The target is a STAS domain-containing protein from Nonomuraea, possibly a single domain of it: MDALTLTTRERDGTATVSVAGEIDIATIGQLRRYVLEIVAGGVRRVVLDMTKVSFIDAAGLGAMVGLATLAAQRGVALVLGEVSAAVTRLVEVTGLGDRFAVQTG

The starting binder is a nanobody of 119 residues: EVQLQESGGGLVQAGGSLRLSCAASGRTFSILQMGWFRQAPGKEREFVAEINLIAGKTYYADSVKGRFTISRDNAKNTVYLQMNSLKPEDTAVYYCAALTLGLFGTRYWGQGTQVTVSS

A model of the two together, with the target as the first chain:
Amino acid sequence: MDALTLTTRERDGTATVSVAGEIDIATIGQLRRYVLEIVAGGVRRVVLDMTKVSFIDAAGLGAMVGLATLAAQRGVALVLGEVSAAVTRLVEVTGLGDRFAVQTG
Amino acid sequence: EVQLQESGGGLVQAGGSLRLSCAASGRTFSILQMGWFRQAPGKEREFVAEINLIAGKTYYADSVKGRFTISRDNAKNTVYLQMNSLKPEDTAVYYCAALTLGLFGTRYWGQGTQVTVSS
């Protein structure tokens, strides 16, 4: 069974979501649903703590980019916080590393 | 690259009002959120107010709700903080902040403007 472990801490309107496990086509839906529920709850920012992400593929990263756009339309910033080596490698391979910044809430 | 310039700080008596302005320049079309933080002597910087420039949604710290209003001028890439019913506890350096659009968005800060509320 492919599932993510997702937990949330909130402070000052920032929800920090700890993501653990593998992000791929089998788990994208879980992550999307979890984050969209937080967005609907009226926070101003969601920070994804990706330090425990053991695997991520291009589809997963693309889904998160799309999710950030959707959150922005609803008034919520969705940004990456700290990331694992797996996430770092994918960001570098996709050419997004030039603009990558660690966000902490 | 985004540059932020605050203005409008000063000395005001308790119960009075001030309006802060923050003008953004540079790659301003990429800005998602603009807002205000403040830092009193000996304390950590704290959130005050924020507006989402795409959706228009606003957020306020509990300590300022009902007294402060954040607003924007879309034509000028400028946000304002209207501060009413000021208290000595509002004394701080007020910083403008901007967050750029996207998963990899970057936060930018202004230089700060001093607000002093005398009792």
């Amino acid at each position: 069974m492919d599932a993510l472990t997702l937990t949330t801490r909130e402070r000052d309107g920032t929800a920090t979501v700890s993501v653990a496990g593998e992000i791929d086509i089998a788990t994208i839906g879980q992550l999307r649903r979890y984050v969209l529920e937080i967005v609907a709850g009226g926070v101003r920012r969601v920070v994804l703590d990706m330090t425990k992400v053991s695997f991520i593929d291009a589809a997963g990263l693309g889904a998160m980019v799309g999710l950030a756009t959707l959150a922005a339309q609803r008034g919520v910033a969705l940004v990456l916080g700290e990331v694992s080596a797996a996430v770092t490698r994918l960001v570098e391979v996709t050419g997004l590393g030039d603009r990558f910044a660690v966000q902490t809430g | 690259e985004v540059q932020l310039q605050e203005s409008g700080g000063g000395l005001v008596q308790a119960g009075g009002s001030l309006r802060l302005s923050c003008a953004a320049s540079g790659r301003t079309f990429s800005i998602l959120q603009m807002g205000w933080f403040r830092q009193a002597p000996g304390k950590e910087r704290e959130f005050v107010a924020e507006i989402n420039l795409i959706a228009g949604k606003t957020y306020y710290a509990d300590s300022v709700k009902g007294r402060f209003t954040i607003s924007r001028d879309n034509a000028k890439n400028t946000v304002y903080l209207q501060m009413n019913s000021l208290k000595p506890e509002d004394t701080a350096v007020y910083y403008c902040a901007a967050l750029t659009l996207g998963l990899f968005g970057t936060r930018y800060w202004g230089q700060g403007t001093q607000v002093t509320v005398s009792s």

Residues are numbered sequentially along each chain, not by an antibody scheme. Structures and outcomes are computed, not measured: each change in binding reflects how a structure prediction model rates the interface.

The site has a hydrophobic patch around target Leu80, which receives Leu103 and Phe104 of the binder's CDR3 loop. CDR1, CDR2 and the framework meet a more polar region, comprising target Arg44, Arg45 and the backbone at Val43 and Gly75. Each mutant is made from the parent, the best design so far.

## Leu99 to Arg and Arg107 to Glu

In CDR3, Leu99 grazes target Arg45, Ala77, Val79 and Gln103, while binder Arg107 lies near the like charges of target Arg44 and Arg45. When both swaps are introduced, the predicted complex is about as tight as before, and the parent stays. Glu107 forms a salt bridge with target Arg45, but Arg99 packs against that residue and brings a new positive charge near both arginines. The effects may cancel.

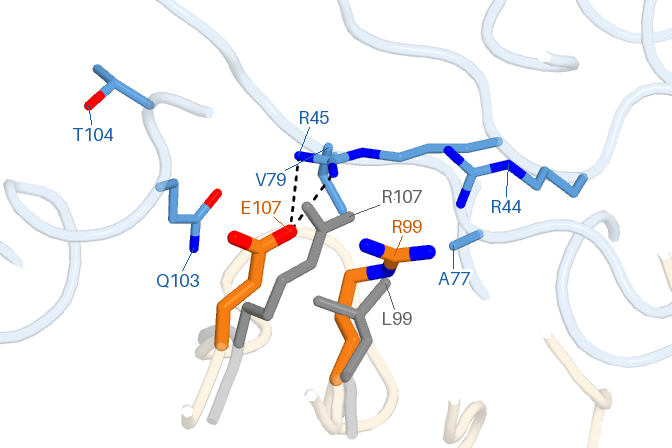
Leu99 to Arg and Arg107 to Glu near target Arg44 and Arg45, with old side chains gray, new ones orange and target residues blue. Throughout, dashed lines are the polar contacts of just the one model drawn; only those that persist from model to model count as bonds in the text.

## Leu103 to Phe

Binder Leu103 nestles among target Met64, Val65, Ala68, Leu78, Val79 and Leu80, and its backbone hydrogen-bonds to that of Leu80. Against the target, Phe makes for a far worse predicted binder. The model cannot place this mutant reliably; the ring may be too bulky for the pocket.

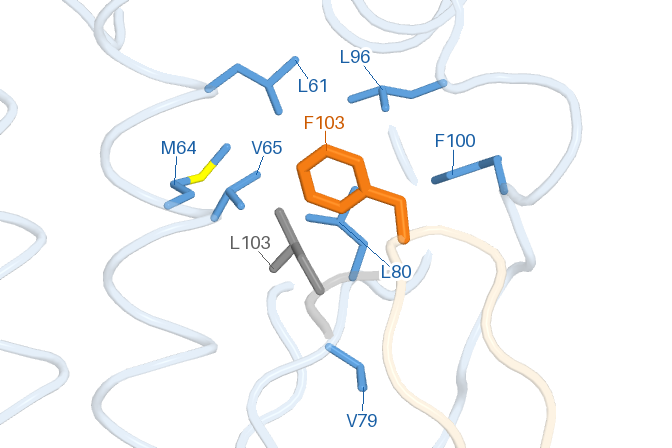
Leu103 to Phe, laid onto the parent's pose, with target Met64, Val65 and Leu80.

## Leu103 to Glu

The same leucine in the hydrophobic patch now becomes an acid. With Glu in the binder, predicted affinity falls sharply. No dependable pose emerges, but burying a charge among nonpolar side chains is probably costly.

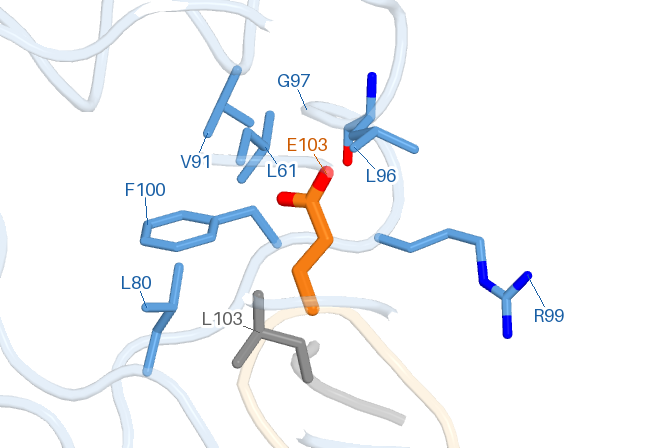
Leu103 to Glu, laid onto the parent's pose, with target Leu80, Leu96 and Phe100.

## Leu101 to Phe and Leu103 to Lys

Binder Leu101 only brushes target Ala72, whereas Leu103 sits within the patch. The predicted affinity of this mutant comes out far behind the parent's. Its pose is uncertain and the swaps cannot be separated, although the result fits a preference for a medium-sized aliphatic residue at 103.

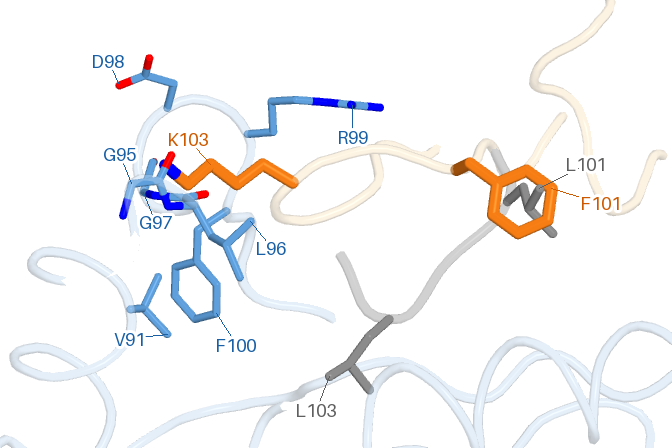
Leu101 to Phe and Leu103 to Lys, laid onto the parent's pose, with target Val91, Leu96 and Phe100.

## Gln33 to Leu and Gly102 to Tyr

Gln33 in CDR1 hydrogen-bonds to the backbone of target Arg44, and Gly102 in CDR3 skims target Ala68, Leu78 and Val79. The prediction reads as a large loss in affinity. No reliable complex shows why. Leucine cannot make a side-chain hydrogen bond and tyrosine may crowd the loop, so either could contribute.

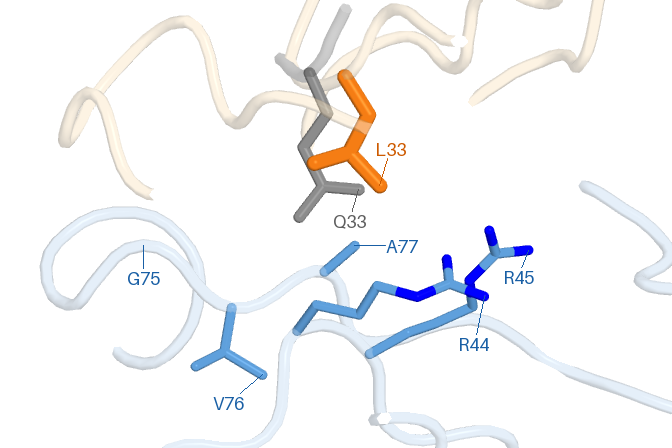
Gln33 to Leu beside target Arg44, Arg45 and Gly75.

## Gln33 to His and Arg107 to Ile

These swaps replace the glutamine bonded to target Arg44 and the arginine near the target's positive pair. Per the model, they probably impair recognition severely. The binding geometry is unresolved. Since removing a repulsive charge should do little harm, suspicion falls on His33, though Ile107 is not excluded.

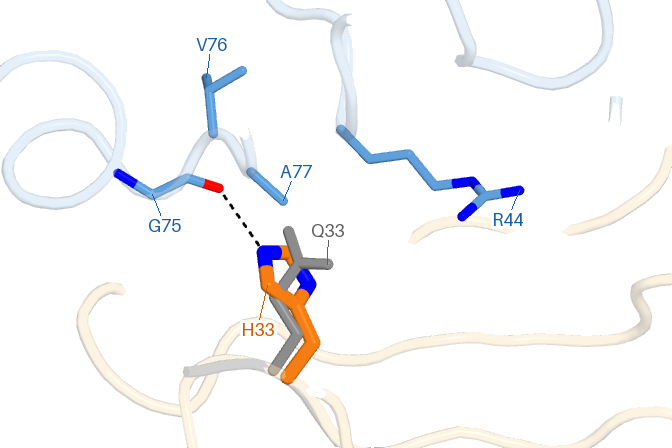
Gln33 to His beside target Arg44, Gly75 and Ala77.

## Lys57 to Arg and Thr106 to Gln

Lys57 in CDR2 has only glancing contact with target Gly42, as does Thr106 in CDR3 with target Gln103. When both are swapped, the modelled complex is essentially no tighter or weaker, and neither swap is kept. Arg57 hydrogen-bonds to the backbone of target Val43, and Gln106 rests on target Ala101. These contacts may be too peripheral to matter.

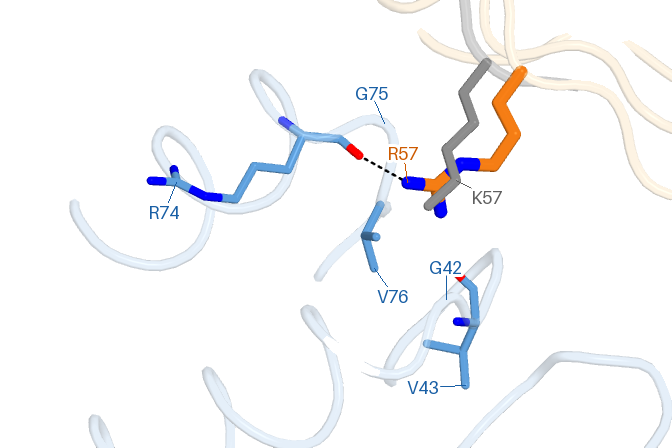
Lys57 to Arg near target Gly42, Val43 and Arg74.

## Gly102 to Arg

Binder Gly102, lightly touching target Ala68, Leu78 and Val79, is now swapped alone. Arginine makes for a much poorer binder in the prediction. No trustworthy pose is found. As with tyrosine, a large side chain may lack room, or the loop may need glycine's backbone freedom.

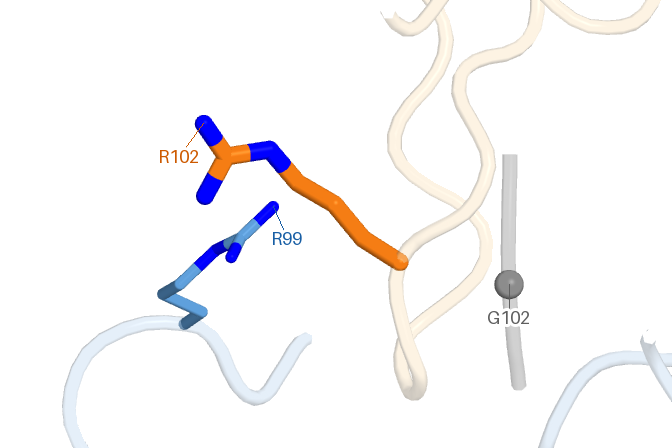
Gly102 to Arg, laid onto the parent's pose, with target Arg99.

## Thr106 to Met

Binder Thr106 just reaches target Gln103. With Met in its place, predicted affinity holds, and the parent is retained. Methionine lies against target Ala101, as glutamine did, which suggests a tolerant position where extra packing earns little.

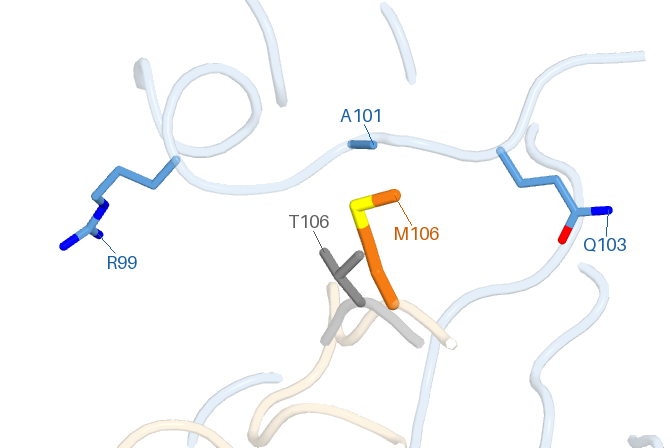
Thr106 to Met near target Arg99, Ala101 and Gln103.

## Tyr59 to Ser

Tyr59 in CDR2 lies against target Val43 and Arg44 and hydrogen-bonds to the target backbone at Val43 and Gly75. Set against the parent, the mutant's computed affinity comes out behind. Serine keeps only the Arg44 contact, probably being too short for the rest. A new salt bridge from binder Glu50 to target Arg45 does not compensate.

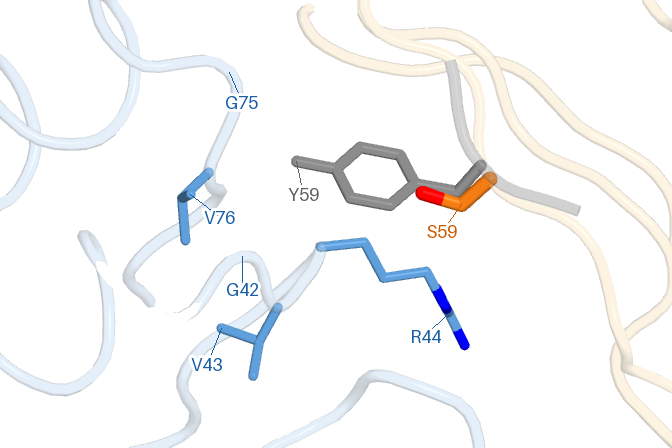
Tyr59 to Ser beside target Val43, Arg44 and Gly75.

## Gln33 to Phe

Here binder Gln33, with its bond to the backbone of target Arg44, changes alone. The computed result is a probable loss in affinity. The pose is uncertain, but Leu, His and Phe have all appeared in poorer mutants, consistent with a need for glutamine's flexible amide.

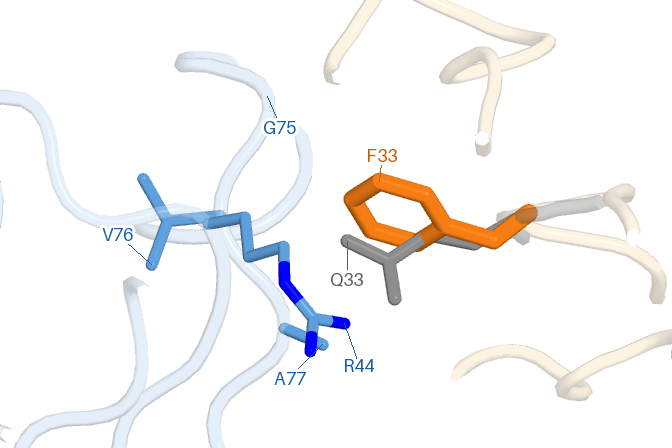
Gln33 to Phe beside target Arg44, Gly75 and Val76.

## Lys57 to Ala and Tyr59 to Val

Binder Lys57 scarcely meets target Gly42, while Tyr59 engages target Val43, Arg44 and Gly75. According to the model, shortening both probably impairs recognition greatly. No credible pose results. The serine mutant points to loss of the tyrosine as one cause, but Ala57 may add to it.

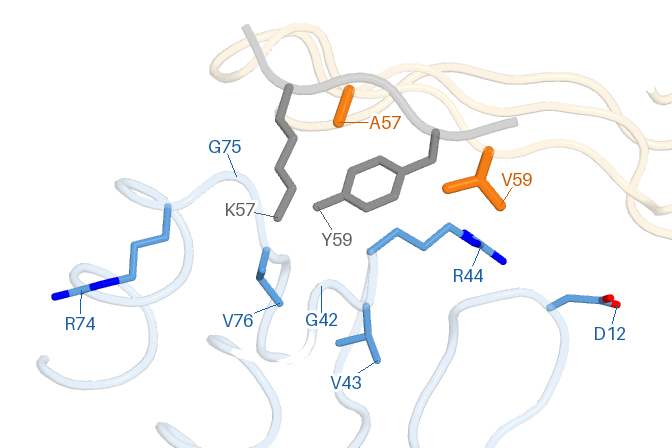
Lys57 to Ala and Tyr59 to Val near target Gly42, Val43, Arg44 and Gly75.

## Ile54 to Pro

Ile54 in CDR2 makes slight contact with target Ala72. When proline is introduced, the predicted complex is far weaker. It has no well-defined pose, and so small a contact hardly explains the loss. Proline may distort the loop that carries binder Asn52.

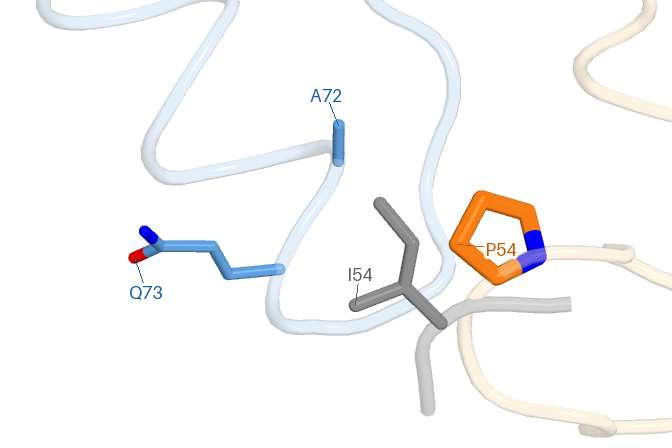
Ile54 to Pro near target Ala72 and Gln73.

## Leu32 to Gln and Ile54 to Leu

Leu32 in CDR1 rests on target Ala72 and Ala77, and binder Ile54 only grazes Ala72. Against the target, the pair makes for a better predicted binder, which becomes the parent. Gln32 keeps the Ala77 contact, Leu54 settles against Ala72, and binder Phe104 gains contact with target Gly97. The loops may fit the helix at Ala72 better, but neither swap can be credited alone.

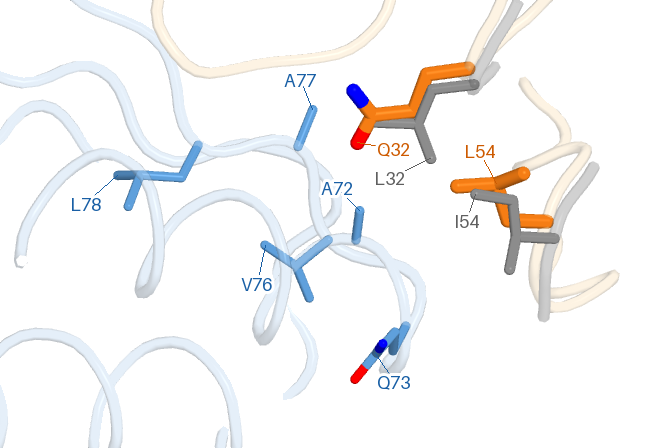
Leu32 to Gln and Ile54 to Leu beside target Ala72 and Ala77.

## Asn52 to Leu

Asn52 in CDR2 sits against target Gly75 and hydrogen-bonds to its backbone. With Leu in the new parent, expected affinity drops steeply. Leucine hardly reaches Gly75, binder Leu54 loses its packing with target Ala72, and binder Tyr59 loses its hold on target Val43. The asparagine's bond therefore seems to position much of CDR2.

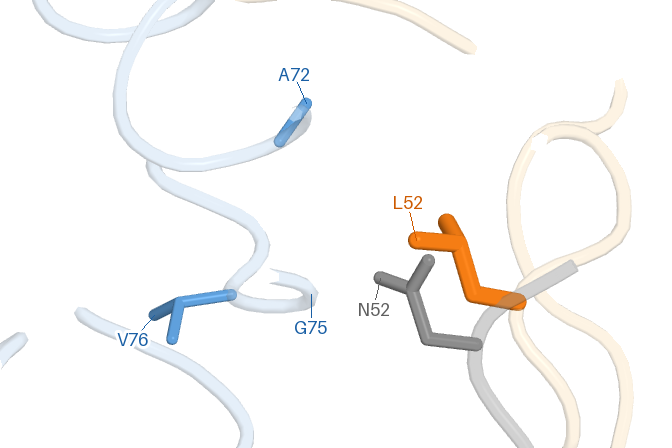
Asn52 to Leu beside target Ala72, Gly75 and Val76.

## Arg107 to Glu

Binder Arg107 still faces the like charges of target Arg44 and Arg45. The predicted affinity of the Glu mutant comes out far ahead of the parent's, and the swap is kept. Glu107 forms a salt bridge with target Arg45, against which binder Leu99 now packs, although Leu103 loses contact with target Leu78. Repulsion has presumably become attraction. The neutral result when Arg99 accompanied this swap suggests that Arg99 offset the gain, though that parent also differed at 32 and 54.

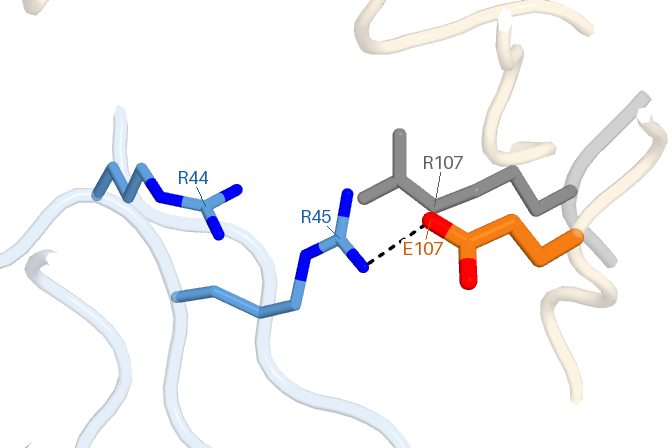
Arg107 to Glu beside target Arg44 and Arg45.

## What the target asks of a binder

The best design carries Leu32 to Gln, Ile54 to Leu and Arg107 to Glu. Its interface is modelled with confidence, and it is predicted to bind far better than the start.

Its sequence is: EVQLQESGGGLVQAGGSLRLSCAASGRTFSIQQMGWFRQAPGKEREFVAEINLLAGKTYYADSVKGRFTISRDNAKNTVYLQMNSLKPEDTAVYYCAALTLGLFGTEYWGQGTQVTVSS

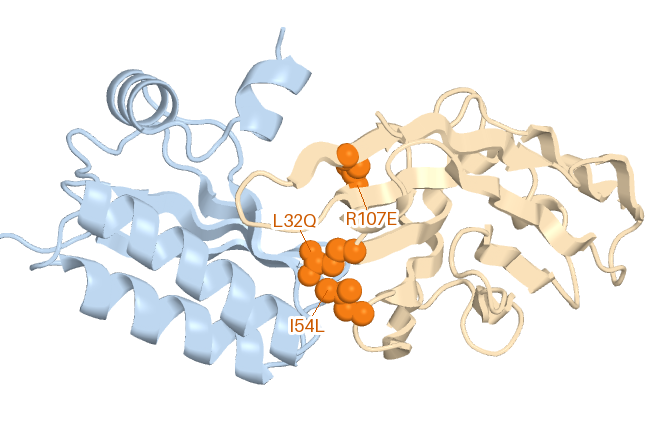
The final complex, with the target pale blue, the binder pale orange and the side chains that differ from the start as orange spheres.

At the hydrophobic patch, the predictions favor leucine at binder position 103, preceded by glycine. Binder Phe104 covers target Leu80, Val91, Leu96 and Phe100, though no mutant tests it. Opposite target Arg44 and Arg45 they favor negative charge, supplied by Glu107 and the untested Glu50, with nonpolar Leu99 alongside.

Along the target's exposed backbone, they favor the amides of binder Gln33 and Asn52. Tyrosine is preferred at 59, although in the final complex it retains only its packing against target Arg44. Gln32 and Leu54 are favored as a pair, while positions 57 and 106 appear to allow some variation.

The predictions argue against an aromatic or charged residue at 103, bulk at 102, proline at 54, a small residue at 59, hydrophobic replacements at 33 or 52, and positive charge facing the target's paired arginines.